Our target was a cation efflux protein cytoplasmic domain-containing protein from Oscillatoriales, or possibly one domain of it: MAIAPEAIQDIVMQVPGVINCHKIASRGLVGRQVFIEMHLIVEAKNVENAHKITEDVEVHLRQRFGSVRVSIHVEPITYQSDQISF

We started from this 86-residue minibinder: SLEYVYFINVGGKTKKIVFPEEFEGAMDMMDEALEAYMEAGEEAEEAFMEFLEKAQDLLDEAEDMDPEEVEDAFEEIRDEFLDAIN

Co-folded model of the target and the binder:
């Protein structure tokens, strides 16, 4: 059974280092494995720390929802710089 | 009969799309569009919302169509979406 994005967001936003999650999709057949996909904005020092945050997200989702397959697209925190260089 | 359920967070809302089992071919088109949306930037959101509206309209009318007609119609709207974000 597919899981409502609002329930997924509530769990994901509890994980330290997660700034935002969006583009949440879930899909599945009743009584079979559910697939969850999302974009995650994280505050991380490096690539290893970013991976750790995604692993923590996956653990939290599996603890809450059991057997789920999770795909996470990680986005770094971005800032806007309007510099034009030649 | 089994039903395949999608929940998709897009445009600040959650869309629920339900496919009866006999529309497996149309689900393949839905999956391709969803995958493309998940990989695209923010500019794809409006086009994907339009795709989902058309998909729901097709499923609402599906009792008057056989599965092959539904699949062909989904292929058309998938192609429109992919073209729009290309």

The site centred on a target strand running from K23 to L29. The binder's first strand lay alongside it, with V5, F7 and N9 making backbone hydrogen bonds to target G28, S26 and I24. Binder F7 also rested against the target's N-terminal stretch, while the binder's first helix reached target K23, A25, R27 and the strand carrying E37 to H39.

All the structures here were predicted, and every change in binding was computed from them, not measured. At each step, mutations were made in the best design so far, which I'll call the reference, and the result was compared with it.

The first step paired I8L, in the binder's first strand, with E39Q, in its first helix, and the design ranked better. I8 had only grazed target I24 and A25, whereas the leucine settled against A25. E39 had brushed target H73, and the glutamine found no lasting partner. Elsewhere, binder E3 gained a backbone hydrogen bond with target V30, and binder N9 stopped packing against target I24. Leucine may fit better over the small alanine, but we can't credit either mutation alone. Both went into the new reference.

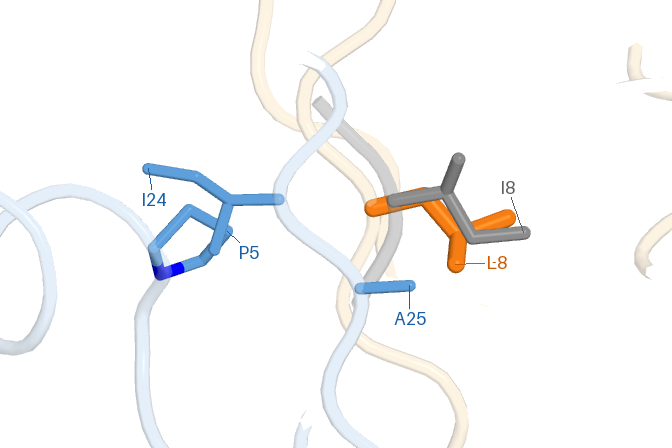
Binder I8L is shown with the old side chain in gray, the new one in orange, and target P5, I24 and A25 in blue. Only one of the repeated predictions is pictured each time, with dashes for its possible hydrogen bonds; the discussion ignores those that don't recur across predictions.

Next came F7D with Y37A, and predicted affinity was far lower. Binder F7 had covered target A2, I3, A4 and P5, while Y37, on the helix, had leaned on target K23. The variant could not be placed reliably, so there were no new contacts to read. A charge against that nonpolar stretch would plausibly be costly, though this step didn't separate the two mutations.

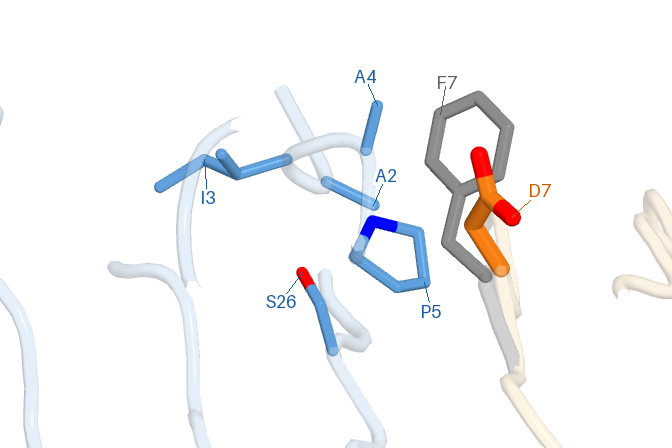
Binder F7D is laid onto the reference pose, beside target A2, I3, A4, P5 and S26.

L34M, in the binder's helix, ranked worse. Leucine had sat against target A25, which methionine only skimmed. Both are hydrophobic, so the likely difference was shape, with a branched side chain covering the alanine better than a slender, flexible one. Leucine stayed.

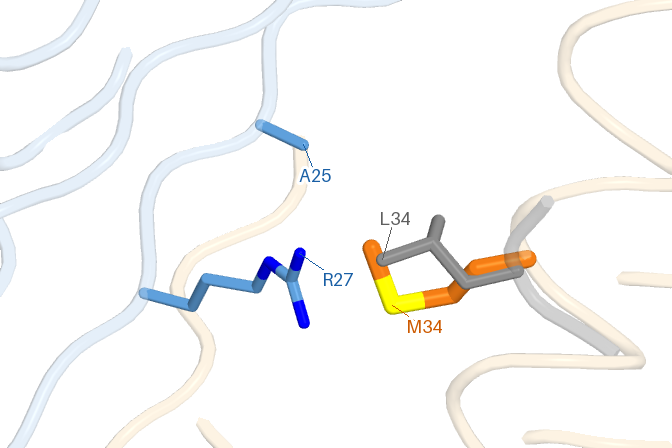
Binder L34M appears with target A25 and R27.

Back on the strand, L8D and N9L together were predicted to destabilize the complex greatly. The aspartate gave up L8's packing against target A25 and hardly reached K23. Binder N9 had touched target P5 and paired with the backbone of I24, but leucine met target Q9, C21 and H22 instead. The whole pose had moved, with the backbone of binder E3 now bonded to target G28 in place of V30. That suggests the strands had slipped into a less favorable register. Neither mutation was kept.

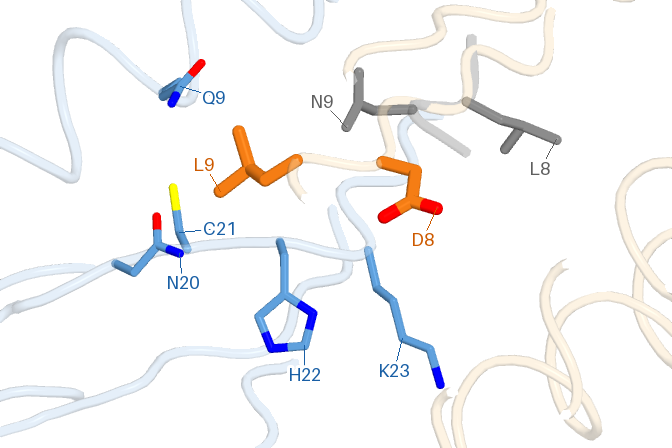
Binder N9L and L8D are shown near target Q9, C21, H22 and K23, with the old binder laid onto the new pose.

With Y4H, the binder was predicted to bind more weakly. The tyrosine had stretched across target R27, G28 and L29 and hydrogen-bonded to R27. Histidine held only L29, and the backbone bond between binder E3 and target V30 disappeared too. The smaller ring probably couldn't span this end of the site, and the reference kept its tyrosine.

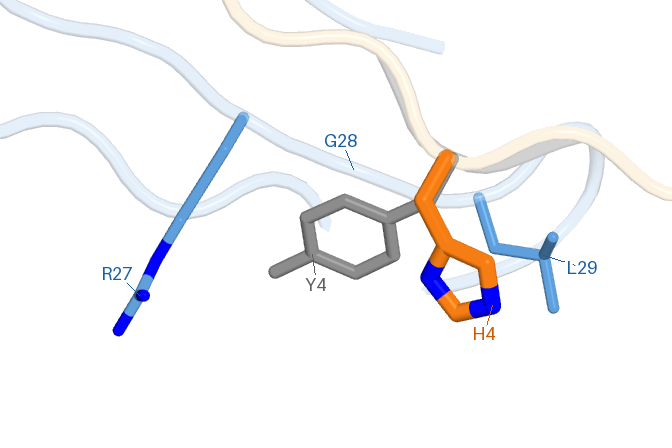
Binder Y4H is drawn with target R27, G28 and L29.

One position along the strand, E3R ranked higher and became part of the reference. Glutamate and arginine made the same backbone hydrogen bond with target V30, so the contacts didn't explain the gain. Replacing a negative charge may have helped through longer-range electrostatics.

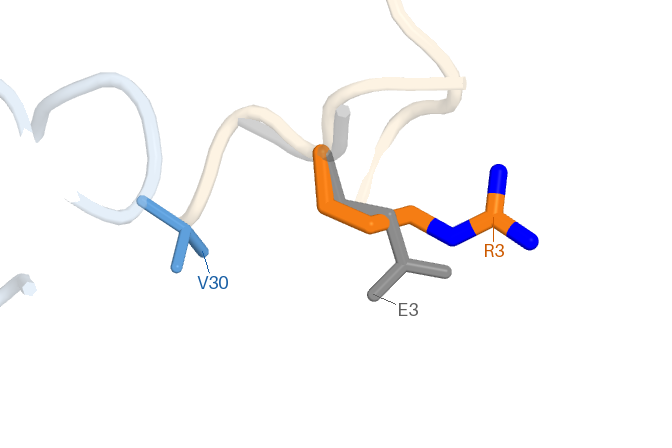
Binder E3R is seen beside target V30.

Then F23D, in a binder loop, ranked far lower. Neither residue had a persistent contact with the target, so the interface offered no explanation. Perhaps the phenylalanine supported the binder's own fold in a way that a small, charged residue couldn't. The mutation was dropped.

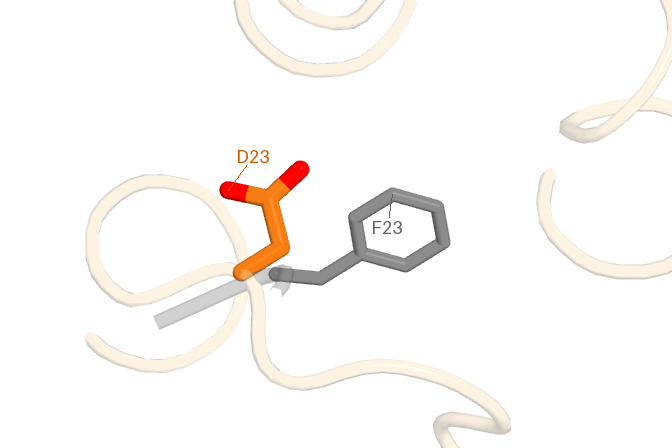
Binder F23D is shown with no target residue near enough to draw.

The helix mutations E35Q and M38F gave a much lower predicted affinity. Position 35 had no stable target partner before or after. Binder M38 had nestled against the target's K23, E37 and M38. Phenylalanine kept K23, E37 and a backbone hydrogen bond to target H39, but traded target M38 for A25, while binder L34 lost its hold on that alanine. The rigid ring may have crowded the leucine, although E35Q could also have contributed. The reference was unchanged.

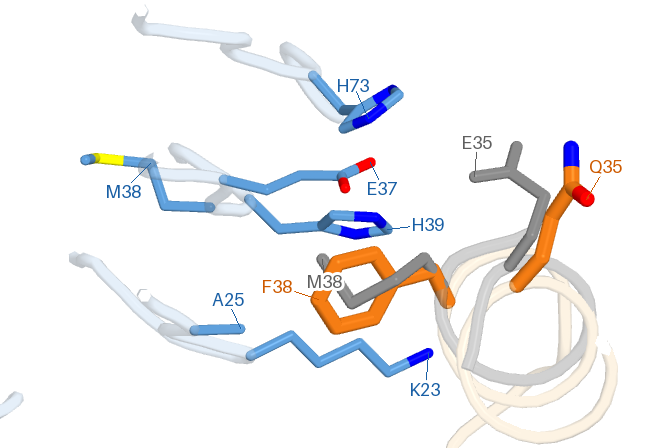
Binder M38F and E35Q appear with target K23, A25, E37, M38, H39 and H73.

F7Y combined with L34I ranked far worse. Tyrosine preserved the phenylalanine's contacts, whereas isoleucine left target A25 and just grazed R27. Binder N9 even gained packing against target I24, and binder D31 a salt bridge to target R27. The cost could have come from a hydroxyl in nonpolar surroundings, from the lost packing at A25, or from a beta-branched residue in a helix. Both mutations were discarded.

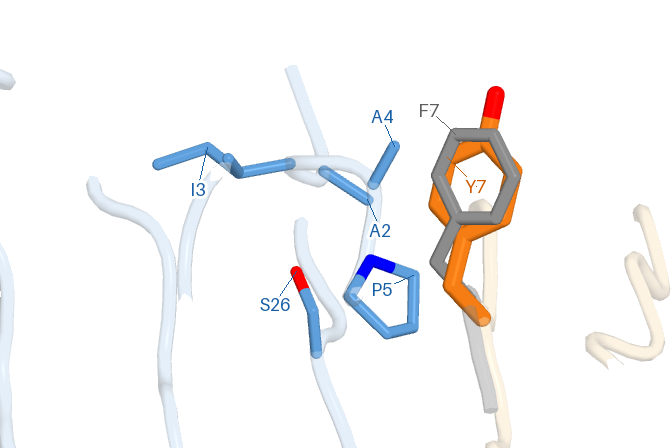
Binder F7Y is shown against target A2, I3, A4, P5 and S26.

The following step made F7I and D31S, and this variant was predicted to bind much more weakly. In a shifted pose, binder position 7 left the target's A2 to P5 stretch for Q9 and I24, and its backbone paired with target C21 instead of S26. Binder position 31 swapped a faint contact with target R27 for one with K23. Losing the ring may have unanchored the strand, but the two effects weren't separable, and neither mutation carried forward.

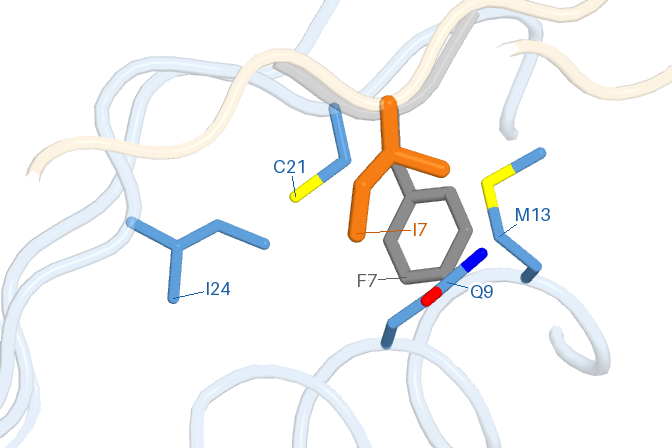
Binder F7I is drawn near target Q9, M13, C21 and I24, with the old binder laid onto the new pose.

R3Q with D31K left predicted affinity about the same, so the reference stood. Glutamine maintained the backbone bond to target V30, and lysine lost the aspartate's marginal contact with target R27. Unless the effects cancelled, neither original side chain was essential.

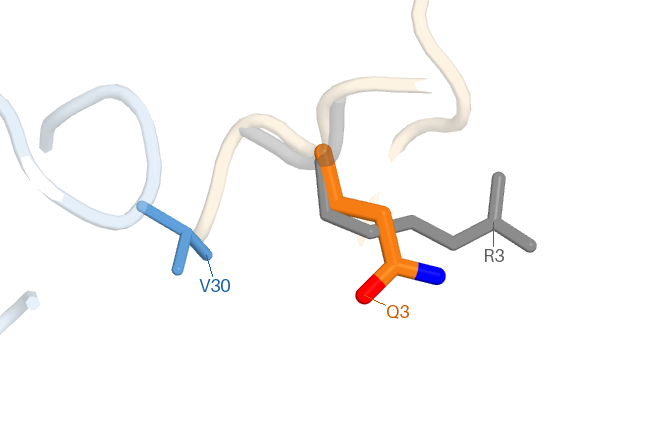
Binder R3Q appears next to target V30.

When R3Q was paired with Y4E, the design ranked far lower and was set aside. This time glutamine lost the backbone bond to target V30. Glutamate still touched target G28 and L29, but replaced the tyrosine's packing and hydrogen bond at R27 with a salt bridge, and binder D31 bridged to R27 as well. Since R3Q had just been tolerated in another pairing, Y4E was the likelier cause. As with Y4H, the inference is that this arginine favored a broad ring lying against it.

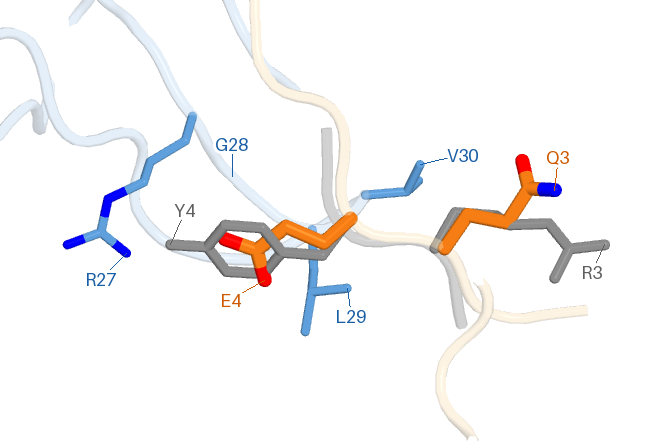
Binder Y4E and R3Q are shown with target R27, G28, L29 and V30.

Y37A on its own was predicted to stabilize the complex, and it joined the reference. Alanine gave up the packing against target K23 but retained the backbone hydrogen bond. Binder M38 gained its own backbone bond to K23, while binder V5 and T14 picked up packing against target M1 and E6, respectively. Removing the bulky ring may have let the end of the helix settle around the lysine. Looking back, this pointed to F7D as the trouble in the second step.

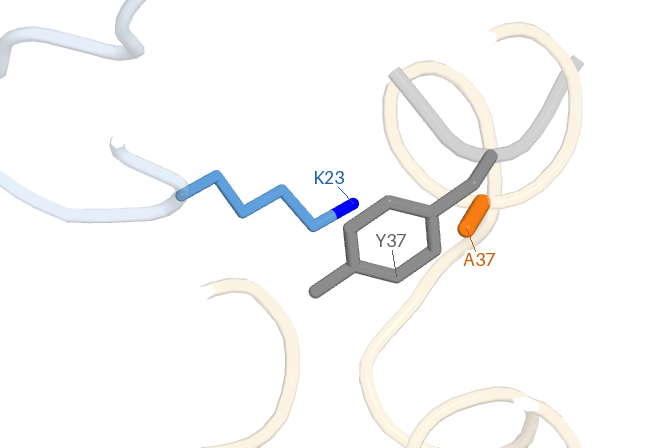
Binder Y37A is seen with target K23.

F7T, also alone, ranked far worse and was not retained. Where phenylalanine had covered target A2 through P5 and paired with the backbone of S26, the threonine variant had no dependable pose. A small, polar side chain presumably couldn't replace that broad nonpolar surface.

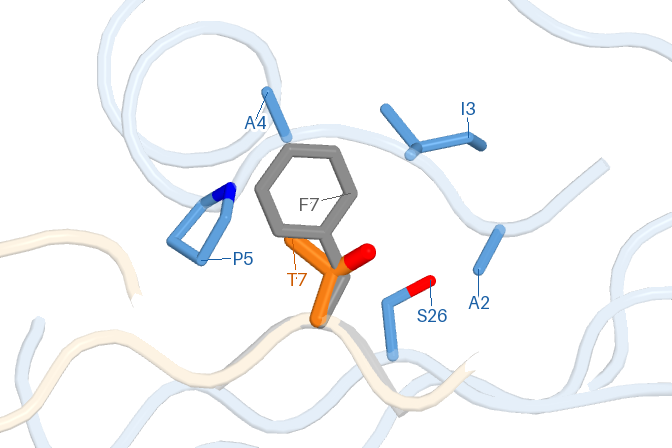
Binder F7T is overlaid on the reference pose, with target A2, I3, A4, P5 and S26.

R3H ranked about level with the reference, which kept its arginine. The backbone bond to target V30 was unchanged. Taken with the glutamate and glutamine results, this suggested that the earlier gain came more from removing the acid than from arginine itself.

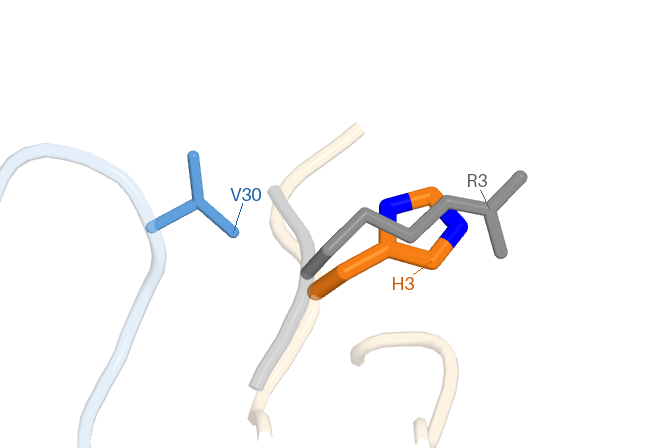
Binder R3H is drawn beside target V30.

L2W, in a loop, together with M38W, in the helix, was predicted to destabilize the complex severely. Binder L2 had only brushed target L29, whereas binder M38 had packed against target K23 and E37 and made backbone bonds to K23 and H39. No trustworthy pose emerged. Excess bulk at position 38 would fit the phenylalanine result, but neither aromatic was tested alone. This pair was dropped.

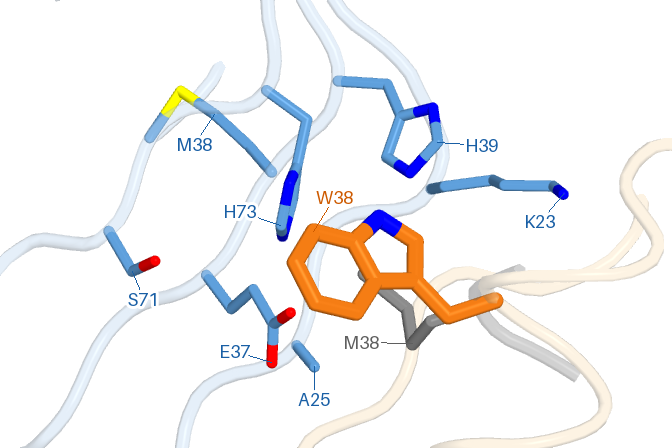
Binder M38W is laid onto the reference pose, among target K23, A25, E37, M38 and H39.

The best design overall therefore carried E3R, I8L, Y37A and E39Q. It ranked far better than the start, and its interface was predicted with confidence.

Here is its sequence: SLRYVYFLNVGGKTKKIVFPEEFEGAMDMMDEALEAAMQAGEEAEEAFMEFLEKAQDLLDEAEDMDPEEVEDAFEEIRDEFLDAIN

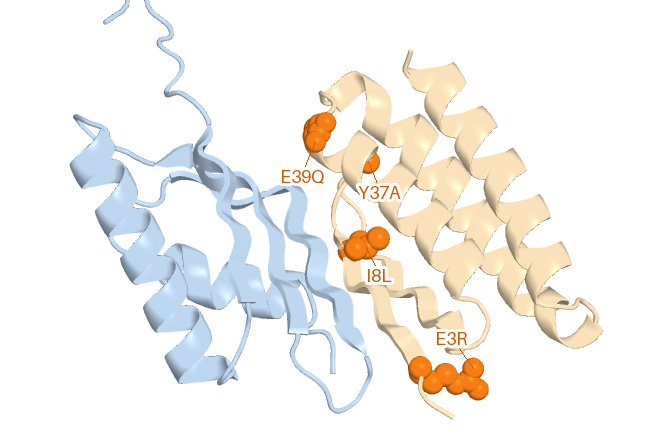
The whole final complex is shown with the target in pale blue, the binder in pale orange, and the side chains that differ from the start as orange spheres.

So what did this target want from a binder? The predictions favored a strand held in register, with the backbones of binder positions 3, 5, 7 and 9 paired to target V30, G28, S26 and I24. On that strand they favored phenylalanine at 7 against the target's nonpolar N-terminal stretch, tyrosine at 4 across target R27 to L29, and a non-acidic residue at 3. Binder leucines at 8 and 34 covered target A25, with the cleaner evidence for 34. Near target K23, they favored a small alanine at binder position 37 and, less certainly, a flexible methionine at 38.

They argued against replacing binder F7, trading the Y4 ring for a salt bridge, or putting aspartate in place of F23, even though it lay off the interface. Designs with a large aromatic at 38, or with aspartate at 8 and leucine at 9, also ranked far lower, though that warning rests on paired mutations.